# A minibinder against a cyanobacterial transposase zinc-ribbon protein

A proline, its ring locking the backbone beside a phenylalanine, marked the site studied here on a transposase zinc-ribbon domain-containing protein from Cyanophyceae. The site comprised the loop holding that proline and the neighbouring helices. All structures and binding effects described below were computed, and experiments would be needed to confirm them.

Target sequence: MSKTHQECLHLLESIRWNGKPQCPYCGSTNAAAFKTEQRYHCNDCFTSYSVTVGTLFHQTHVDLQKWFHAIKLVLNPFRVISVRRLAQEVGVSKNTASYMIARIRKAEEEEAELLKQIMRSLDK

Starting minibinder, 75 residues: GKERNFAVVFKKDGKDRLLAIQIVDGKVESRVAPAVKPIPKKKYKISKKDEKIILKLMKENGIPDDKDTKIYREN

Predicted complex (target, then binder):
Amino acid sequence: MSKTHQECLHLLESIRWNGKPQCPYCGSTNAAAFKTEQRYHCNDCFTSYSVTVGTLFHQTHVDLQKWFHAIKLVLNPFRVISVRRLAQEVGVSKNTASYMIARIRKAEEEEAELLKQIMRSLDK
Amino acid sequence: GKERNFAVVFKKDGKDRLLAIQIVDGKVESRVAPAVKPIPKKKYKISKKDEKIILKLMKENGIPDDKDTKIYREN
């Protein structure tokens, strides 16, 4: 809960790119950063992207600090969290919490390494 | 309340999986999921009563009681 949306973006960039943004569409590391939004313009395929493309966070309207909090709660190996409890803990509607749980469950199968790295960062 | 929490880490189809178990005021809830993060290394004593519940849940979920299956208590 102590991180902002921007701080969570920085963390994702460290995890996924380790300082070298990579275009999710063509793989190029030749990019120009937009000054204020942690977005990048690929100089090889001319698309814009952020670190969230190709992840469970892509096109989300929910701030990343809420996603990180939800991930910690849902993936806790000792808890069976309900939609109602998640909504209450994270400060989102029950419909939004249900959506977030479904995306996190899918990511457990498809993006397990990303989730492991996020969890590791949230513990320390 | 009086909450006791356990995790059973096991392998299924070549992947690590998890059975999360939560007992609150005698009510038992559990969920099977992929194991994303392993449990802390510290071992806590598990009562025979709770072990019996855990083993029953493992059987109901098709989880083998073998060397690759590990049972943890939160604290």

The starting design could not be placed on the target with confidence. Each candidate was made from the incumbent, the best design up to that point, and compared with it.

## The binder loop near the target's proline

The bottom line on K37V was greatly improved predicted binding. In the binder's loop, Val37 settled against the target's Leu75, Pro77 and Met119. These form a nonpolar patch, which probably suited a compact hydrocarbon better than lysine, whose charge is costly to remove from water. This candidate became the incumbent.

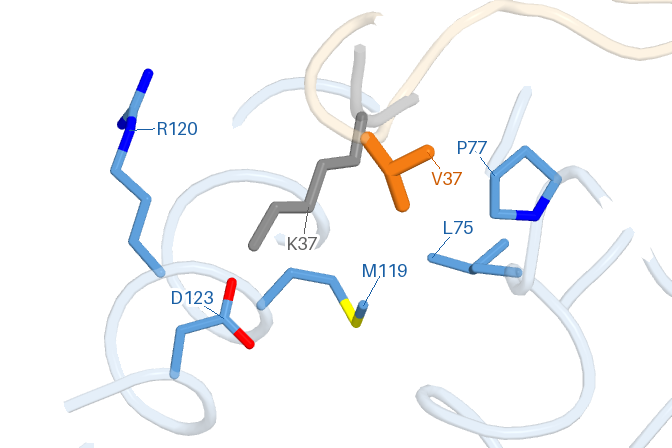
K37V near the target's Leu75, Pro77, Met119, Arg120 and Asp123, with the old side chain in gray, the new one in orange and target residues in blue. These views use one predicted model apiece and draw its polar contacts as dashes; the text follows the consensus of the predictions, so the two can differ.

## The binder strands along the target's loop

Following L18M and R73Y, predicted binding was sharply reduced, and the incumbent stayed. The binder's Leu18, on strand 2, had rested on the target's Pro77, while its Arg73, on strand 4, had only grazed the target's Phe78. The candidate had no reliable placement. Flexible methionine may have fitted the proline ring less well than leucine, but either mutation could have been responsible.

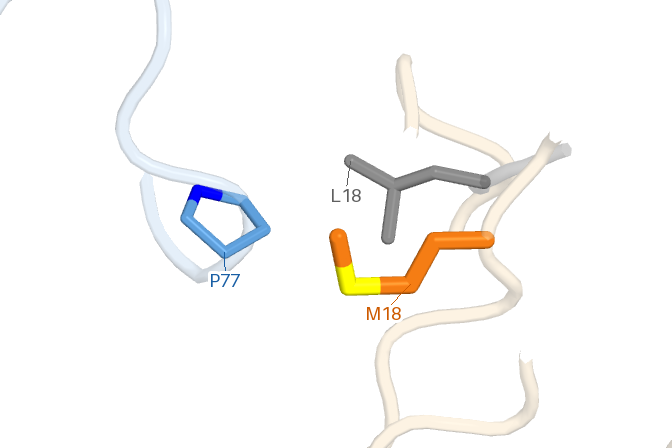
L18M beside the target's Pro77.

Q22I with A33K was a large loss for modelled binding, and neither was kept. On binder strand 2, Gln22 had hydrogen-bonded to the backbone of the target's Val80. Isoleucine, having no polar group, instead lay against the target's Arg79 and Val80. On binder strand 3, Ala33 had just reached the target's Glu108, whereas lysine bonded to the target backbone at Val74, Asn76 and Arg79. Meanwhile the target's Arg79 lost its salt bridge to the binder's Glu3, along with its hydrogen bond and packing with the binder's Asn5. The new contacts apparently did not repay those given up.

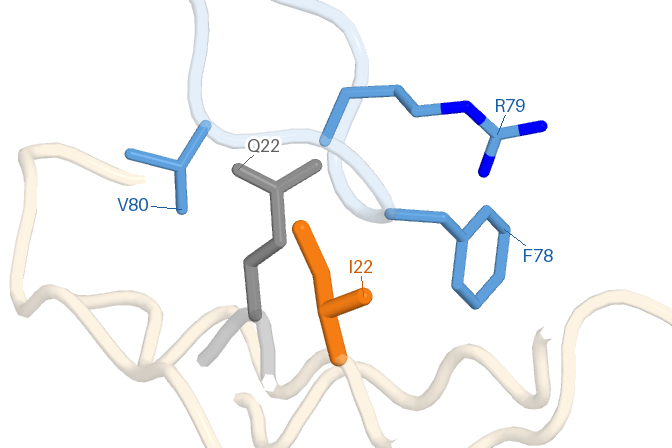
Q22I beside the target's Phe78, Arg79 and Val80.

S30T with A35L was worth a look, because the pair improved predicted binding, and both were carried forward. Before and after, binder position 30 on strand 3 only brushed the target's Val80, as did loop position 35 with the target's Lys116. Elsewhere, the binder's Arg31 gained a hydrogen bond to the target backbone at Asn76, and its Asn5 lost one to the target's Arg79. These contacts did not clearly explain the gain. Threonine favors strands and may have steadied the sheet, though neither mutation was tried alone.

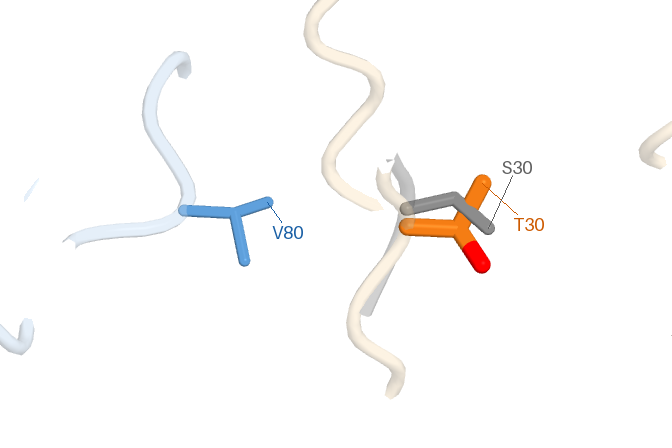
S30T beside the target's Val80.

For F6I, the bottom line was poorer predicted binding, so the incumbent stood. On binder strand 1, both side chains made only marginal contact with the target's Pro77 and Phe78. Next door, however, the binder's Asn5 lost its hydrogen bond to the target's Phe78 backbone and its packing against Arg79. The aromatic ring may have mattered indirectly, by holding the strand in position.

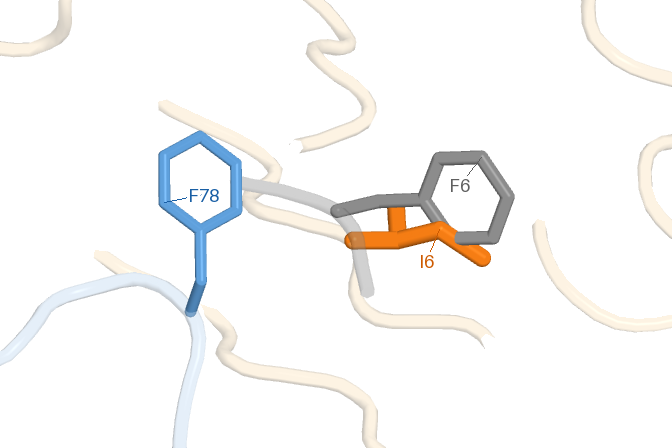
F6I beside the target's Phe78.

After T30F, computed binding was essentially unaltered, and the binder kept Thr30. Despite its size, phenylalanine skimmed the target's Val80 just as threonine had. The binder's Asn5 gained a hydrogen bond to the target's Arg79, and its Arg31 gained one to that residue's backbone, with no net benefit. Hydrogen bonds often add little when they merely replace bonds to water.

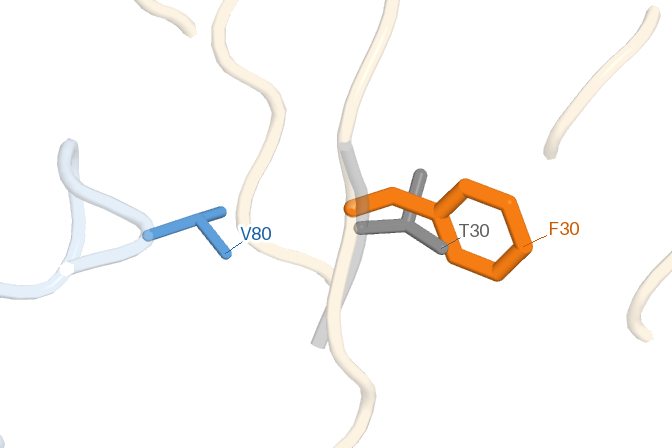
T30F beside the target's Val80.

## Where the target's helices meet its loop

A33I with L35I was a heavy loss for predicted binding and was set aside. The binder's Ala33 and Leu35 had been at the fringe of the target's Glu108 and Lys116, respectively, and the candidate could not be placed confidently. Such light contacts explained little. Both candidates that enlarged Ala33 fared much worse, which suggested limited room there, although each carried a second mutation.

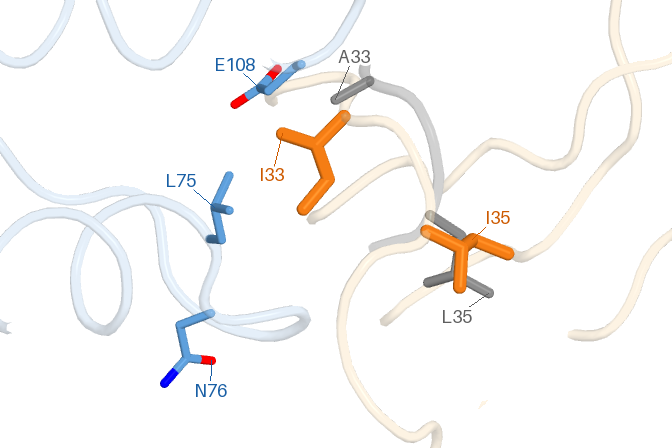
A33I and L35I beside the target's Leu75, Asn76 and Glu108.

A20T with V36L merited a look, because it strengthened modelled binding, and this candidate became the incumbent. On binder strand 2, Ala20 had scarcely reached the target's Pro77, Arg79 and Val80. Threonine nestled against all of these and Phe78, and hydrogen-bonded to the Pro77 backbone. Its methyl and hydroxyl groups plausibly suited a loop offering both nonpolar surface and accessible backbone.

In the binder's loop, Val36 had contacted the target's Leu75, Leu115 and Lys116, and the longer leucine extended this to Glu108 and Ala112. The gain came even though the binder's Asn5 stopped packing against the target's Arg79 and its Arg31 lost the bond to the target's Asn76. Both mutations added contacts, so neither could take sole credit.

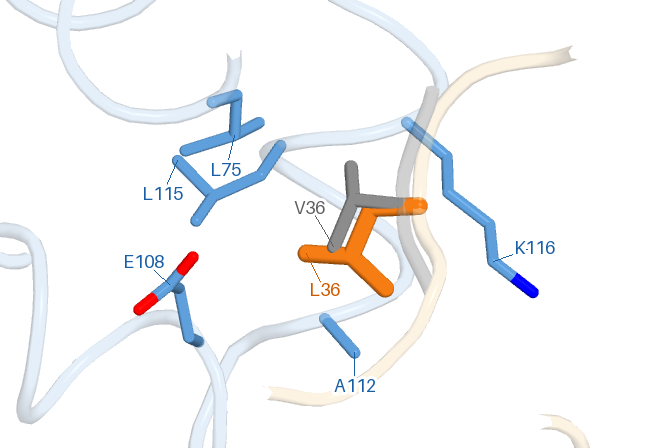
V36L among the target's Leu75, Glu108, Ala112, Leu115 and Lys116.

The bottom line on L36D was much poorer predicted binding, and the binder kept Leu36. Aspartate gave up all of leucine's packing against the target helices and put a negative charge near the target's Glu108. The binder's Pro34 also lost contact with the target's Glu109. This lone mutation tied the drop to position 36, probably through both lost hydrophobic burial and charge repulsion.

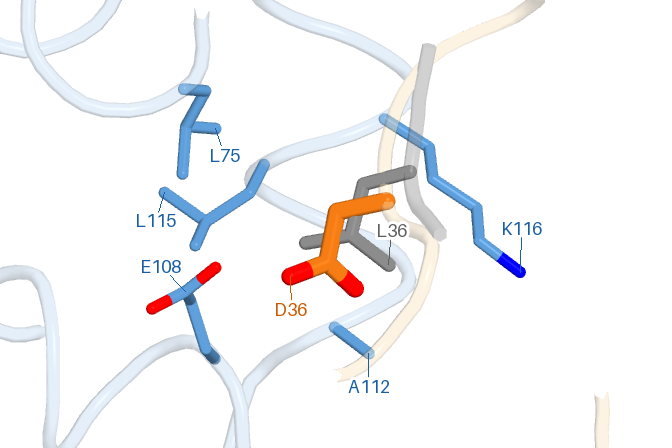
L36D among the target's Leu75, Glu108, Ala112, Leu115 and Lys116.

Following F6I and L36K, expected binding fell steeply, and neither was adopted. The binder's Leu36 had been seated on the helices and its Phe6 at the edge of the target's Pro77 and Phe78, but no dependable arrangement remained. Lysine might seem a natural partner for the target's Glu108, yet much of the surrounding patch was nonpolar. A poor fit there was plausible, although F6I had already been unfavorable alone.

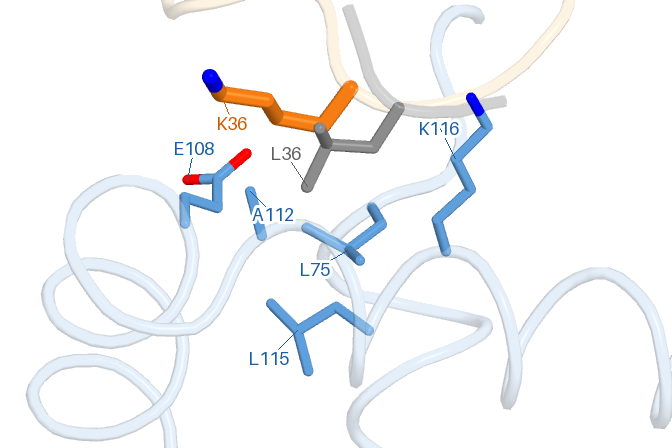
L36K among the target's Leu75, Glu108, Ala112, Leu115 and Lys116.

## The polar residues of the interface

N5W was roughly binding-neutral in the prediction and was not carried forward. On binder strand 1, Asn5 had touched the target's Phe78 and hydrogen-bonded to its backbone. Tryptophan lost that bond but spread across the target's Phe78 and Arg79. The binder's Gln22 gained packing on the target's Val80, while its Glu3 lost the salt bridge to the target's Arg79. Added surface contact seemed to balance the missing polar interactions.

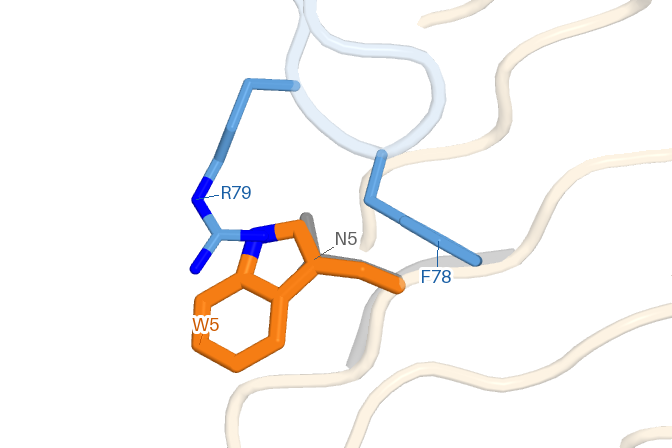
N5W beside the target's Phe78 and Arg79.

E29Q was worth a look, because removing a charge hardly moved predicted binding. On binder strand 3, glutamate and glutamine both leaned on the target's Val80, and the binder's Gln22 picked up contact with the target's Arg79. The two side chains have similar shapes, so the charge was probably incidental here. The incumbent remained.

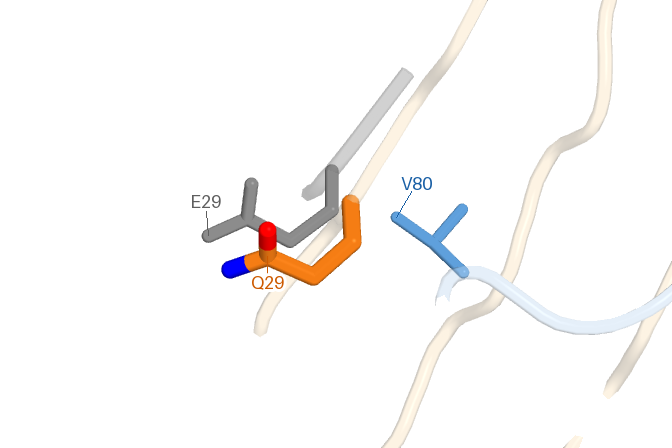
E29Q beside the target's Val80.

For R31H, the upshot was computed binding largely unaffected, and the binder kept Arg31. This strand 3 arginine had bonded to the target's Val74 backbone, rested on Val80 and formed a salt bridge with Glu108, while lying near the target's similarly charged Arg105. Histidine instead packed against and hydrogen-bonded to both Arg105 and Glu108. The binder's Ala33 gained packing on the target's Glu108, and its Val37 left the target's Leu75. Relief from repulsion, together with the new contacts, may have offset the losses.

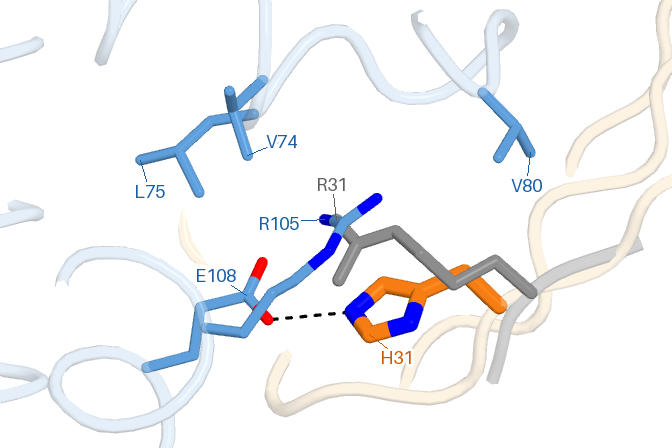
R31H beside the target's Val74, Leu75, Val80, Arg105 and Glu108.

After E3K and E74I, predicted binding was greatly reduced, and the incumbent held. The binder's Glu3, on strand 1, and Glu74, in a loop, had each formed a salt bridge with the target's Arg79, and Glu74 had also lain against the target's Phe78. The candidate had no trustworthy placement. Removing both acidic partners while adding a positive charge was a likely cause, though the two mutations could not be separated.

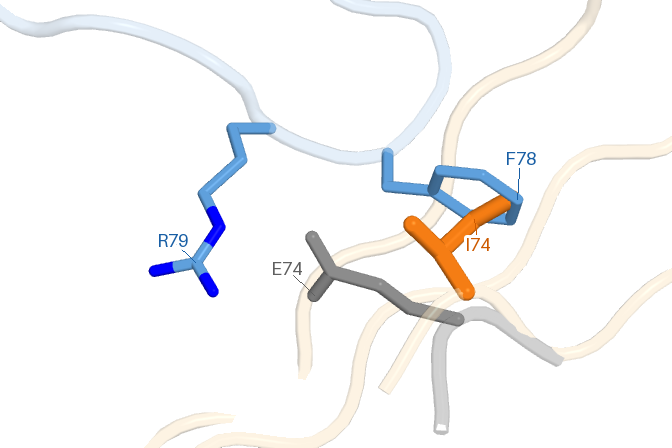
E74I beside the target's Phe78 and Arg79, with the variant laid onto the earlier design's pose.

## The helical patch and the charges around the site

L36F with E74R was a loss for modelled binding and was not kept. In the binder's loop, Phe36 reached the same target residues as leucine. The binder's Arg74 still touched the target's Phe78, but brought a like charge to the target's Arg79 in place of a salt bridge. The binder's Gln22 gained packing on the target's Val80, while its Arg31 lost the bond to the target's Val74, and its Pro34 and Val37 came away from the target's Glu109 and Leu75, respectively. Repulsion, the bulkier ring or both may have been at work.

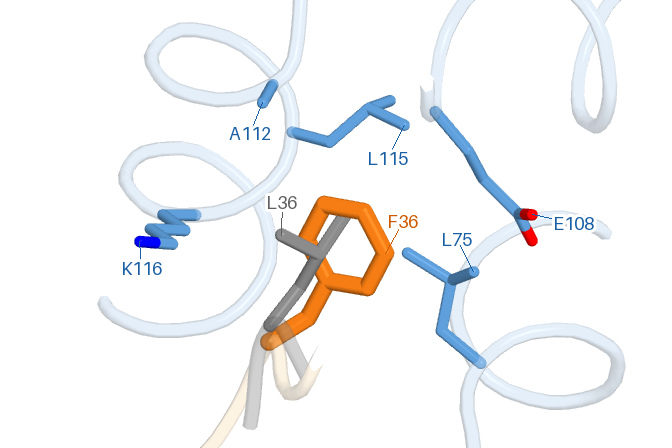
L36F among the target's Leu75, Glu108, Ala112, Leu115 and Lys116.

R31K with L36H deserved a look, because it impaired predicted binding, leaving the incumbent in place. The binder's Lys31 preserved arginine's polar contacts but no longer rested on the target's Val80. Its His36 retained the target's Leu75, Glu108 and Ala112 but missed Leu115 and Lys116. The binder's Asn5 also lost its bond to the target's Phe78 backbone, and its Val37 left the target's Leu75. The more polar ring probably covered the patch less well, though R31K may have contributed.

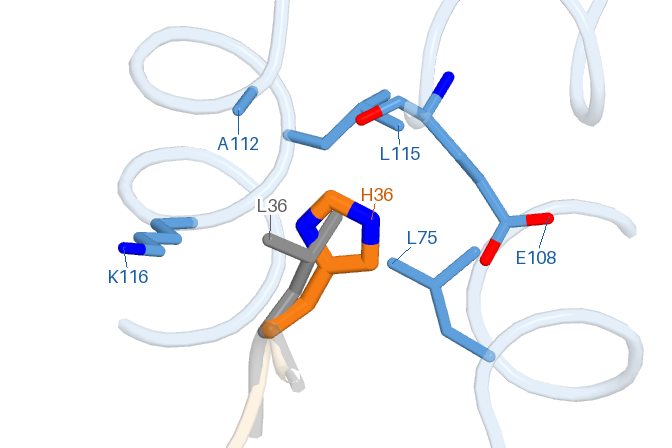
L36H among the target's Leu75, Glu108, Ala112, Leu115 and Lys116.

The bottom line on E3F with L36F was poorer expected binding, and neither was retained. The binder's Phe3 lay against the target's Arg79 where glutamate had made a salt bridge, and its Phe36 again matched leucine's contacts. The binder's Gln22 and Ile39 gained packing on the target's Val80 and Phe78, respectively, but its Pro34 and Val37 again parted from the target's Glu109 and Leu75. That recurrence hinted that the ring at position 36 displaced its neighbours, although L36F was never tried alone.

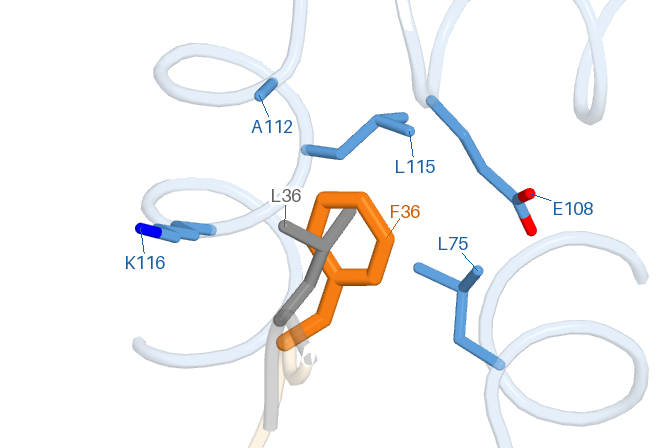
L36F beside the target's Leu75, Glu108, Ala112, Leu115 and Lys116.

## The interface as a whole

The best design overall was the candidate that added A20T and V36L to K37V, S30T and A35L. Its predicted binding was far better than that of the starting design, and its interface was modelled with confidence.

Final sequence: GKERNFAVVFKKDGKDRLLTIQIVDGKVETRVAPLLVPIPKKKYKISKKDEKIILKLMKENGIPDDKDTKIYREN

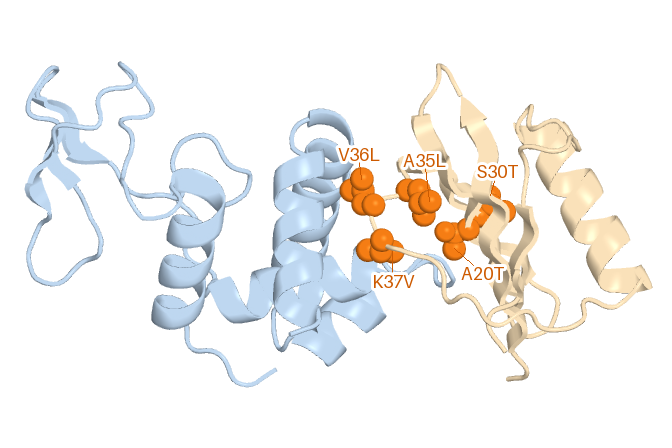
The whole final complex, with the target in pale blue, the binder in pale orange and side chains that differ from the start as orange spheres.

The predictions favored aliphatic side chains in the binder's loop: valine at 37 against the target's Leu75, Pro77 and Met119, and leucine at 36 against the helical patch around the target's Ala112 and Leu115. Along the target's loop, they favored a mixture of packing and backbone hydrogen bonds. The binder's Thr20, Asn5 and Gln22 supplied those bonds, while its Ala7, Leu18, Ile39, Pro40 and Tyr72 surrounded the target's Pro77 and Phe78. Complementary charges completed the favored arrangement, with the binder's Glu3 and Glu74 facing the target's Arg79, and its Arg31 and Arg17 facing the target's Glu108 and Glu109, respectively.

Binder positions 5, 29, 30 and 31 each tolerated a substitution with little predicted effect. The clearest things to avoid were lysine at 37, aspartate at 36 and isoleucine at 6. On the less certain evidence of paired mutations, the predictions also disfavored lysine or a ring at binder position 36, a larger residue at 33, and the replacement of the glutamates facing the target's Arg79.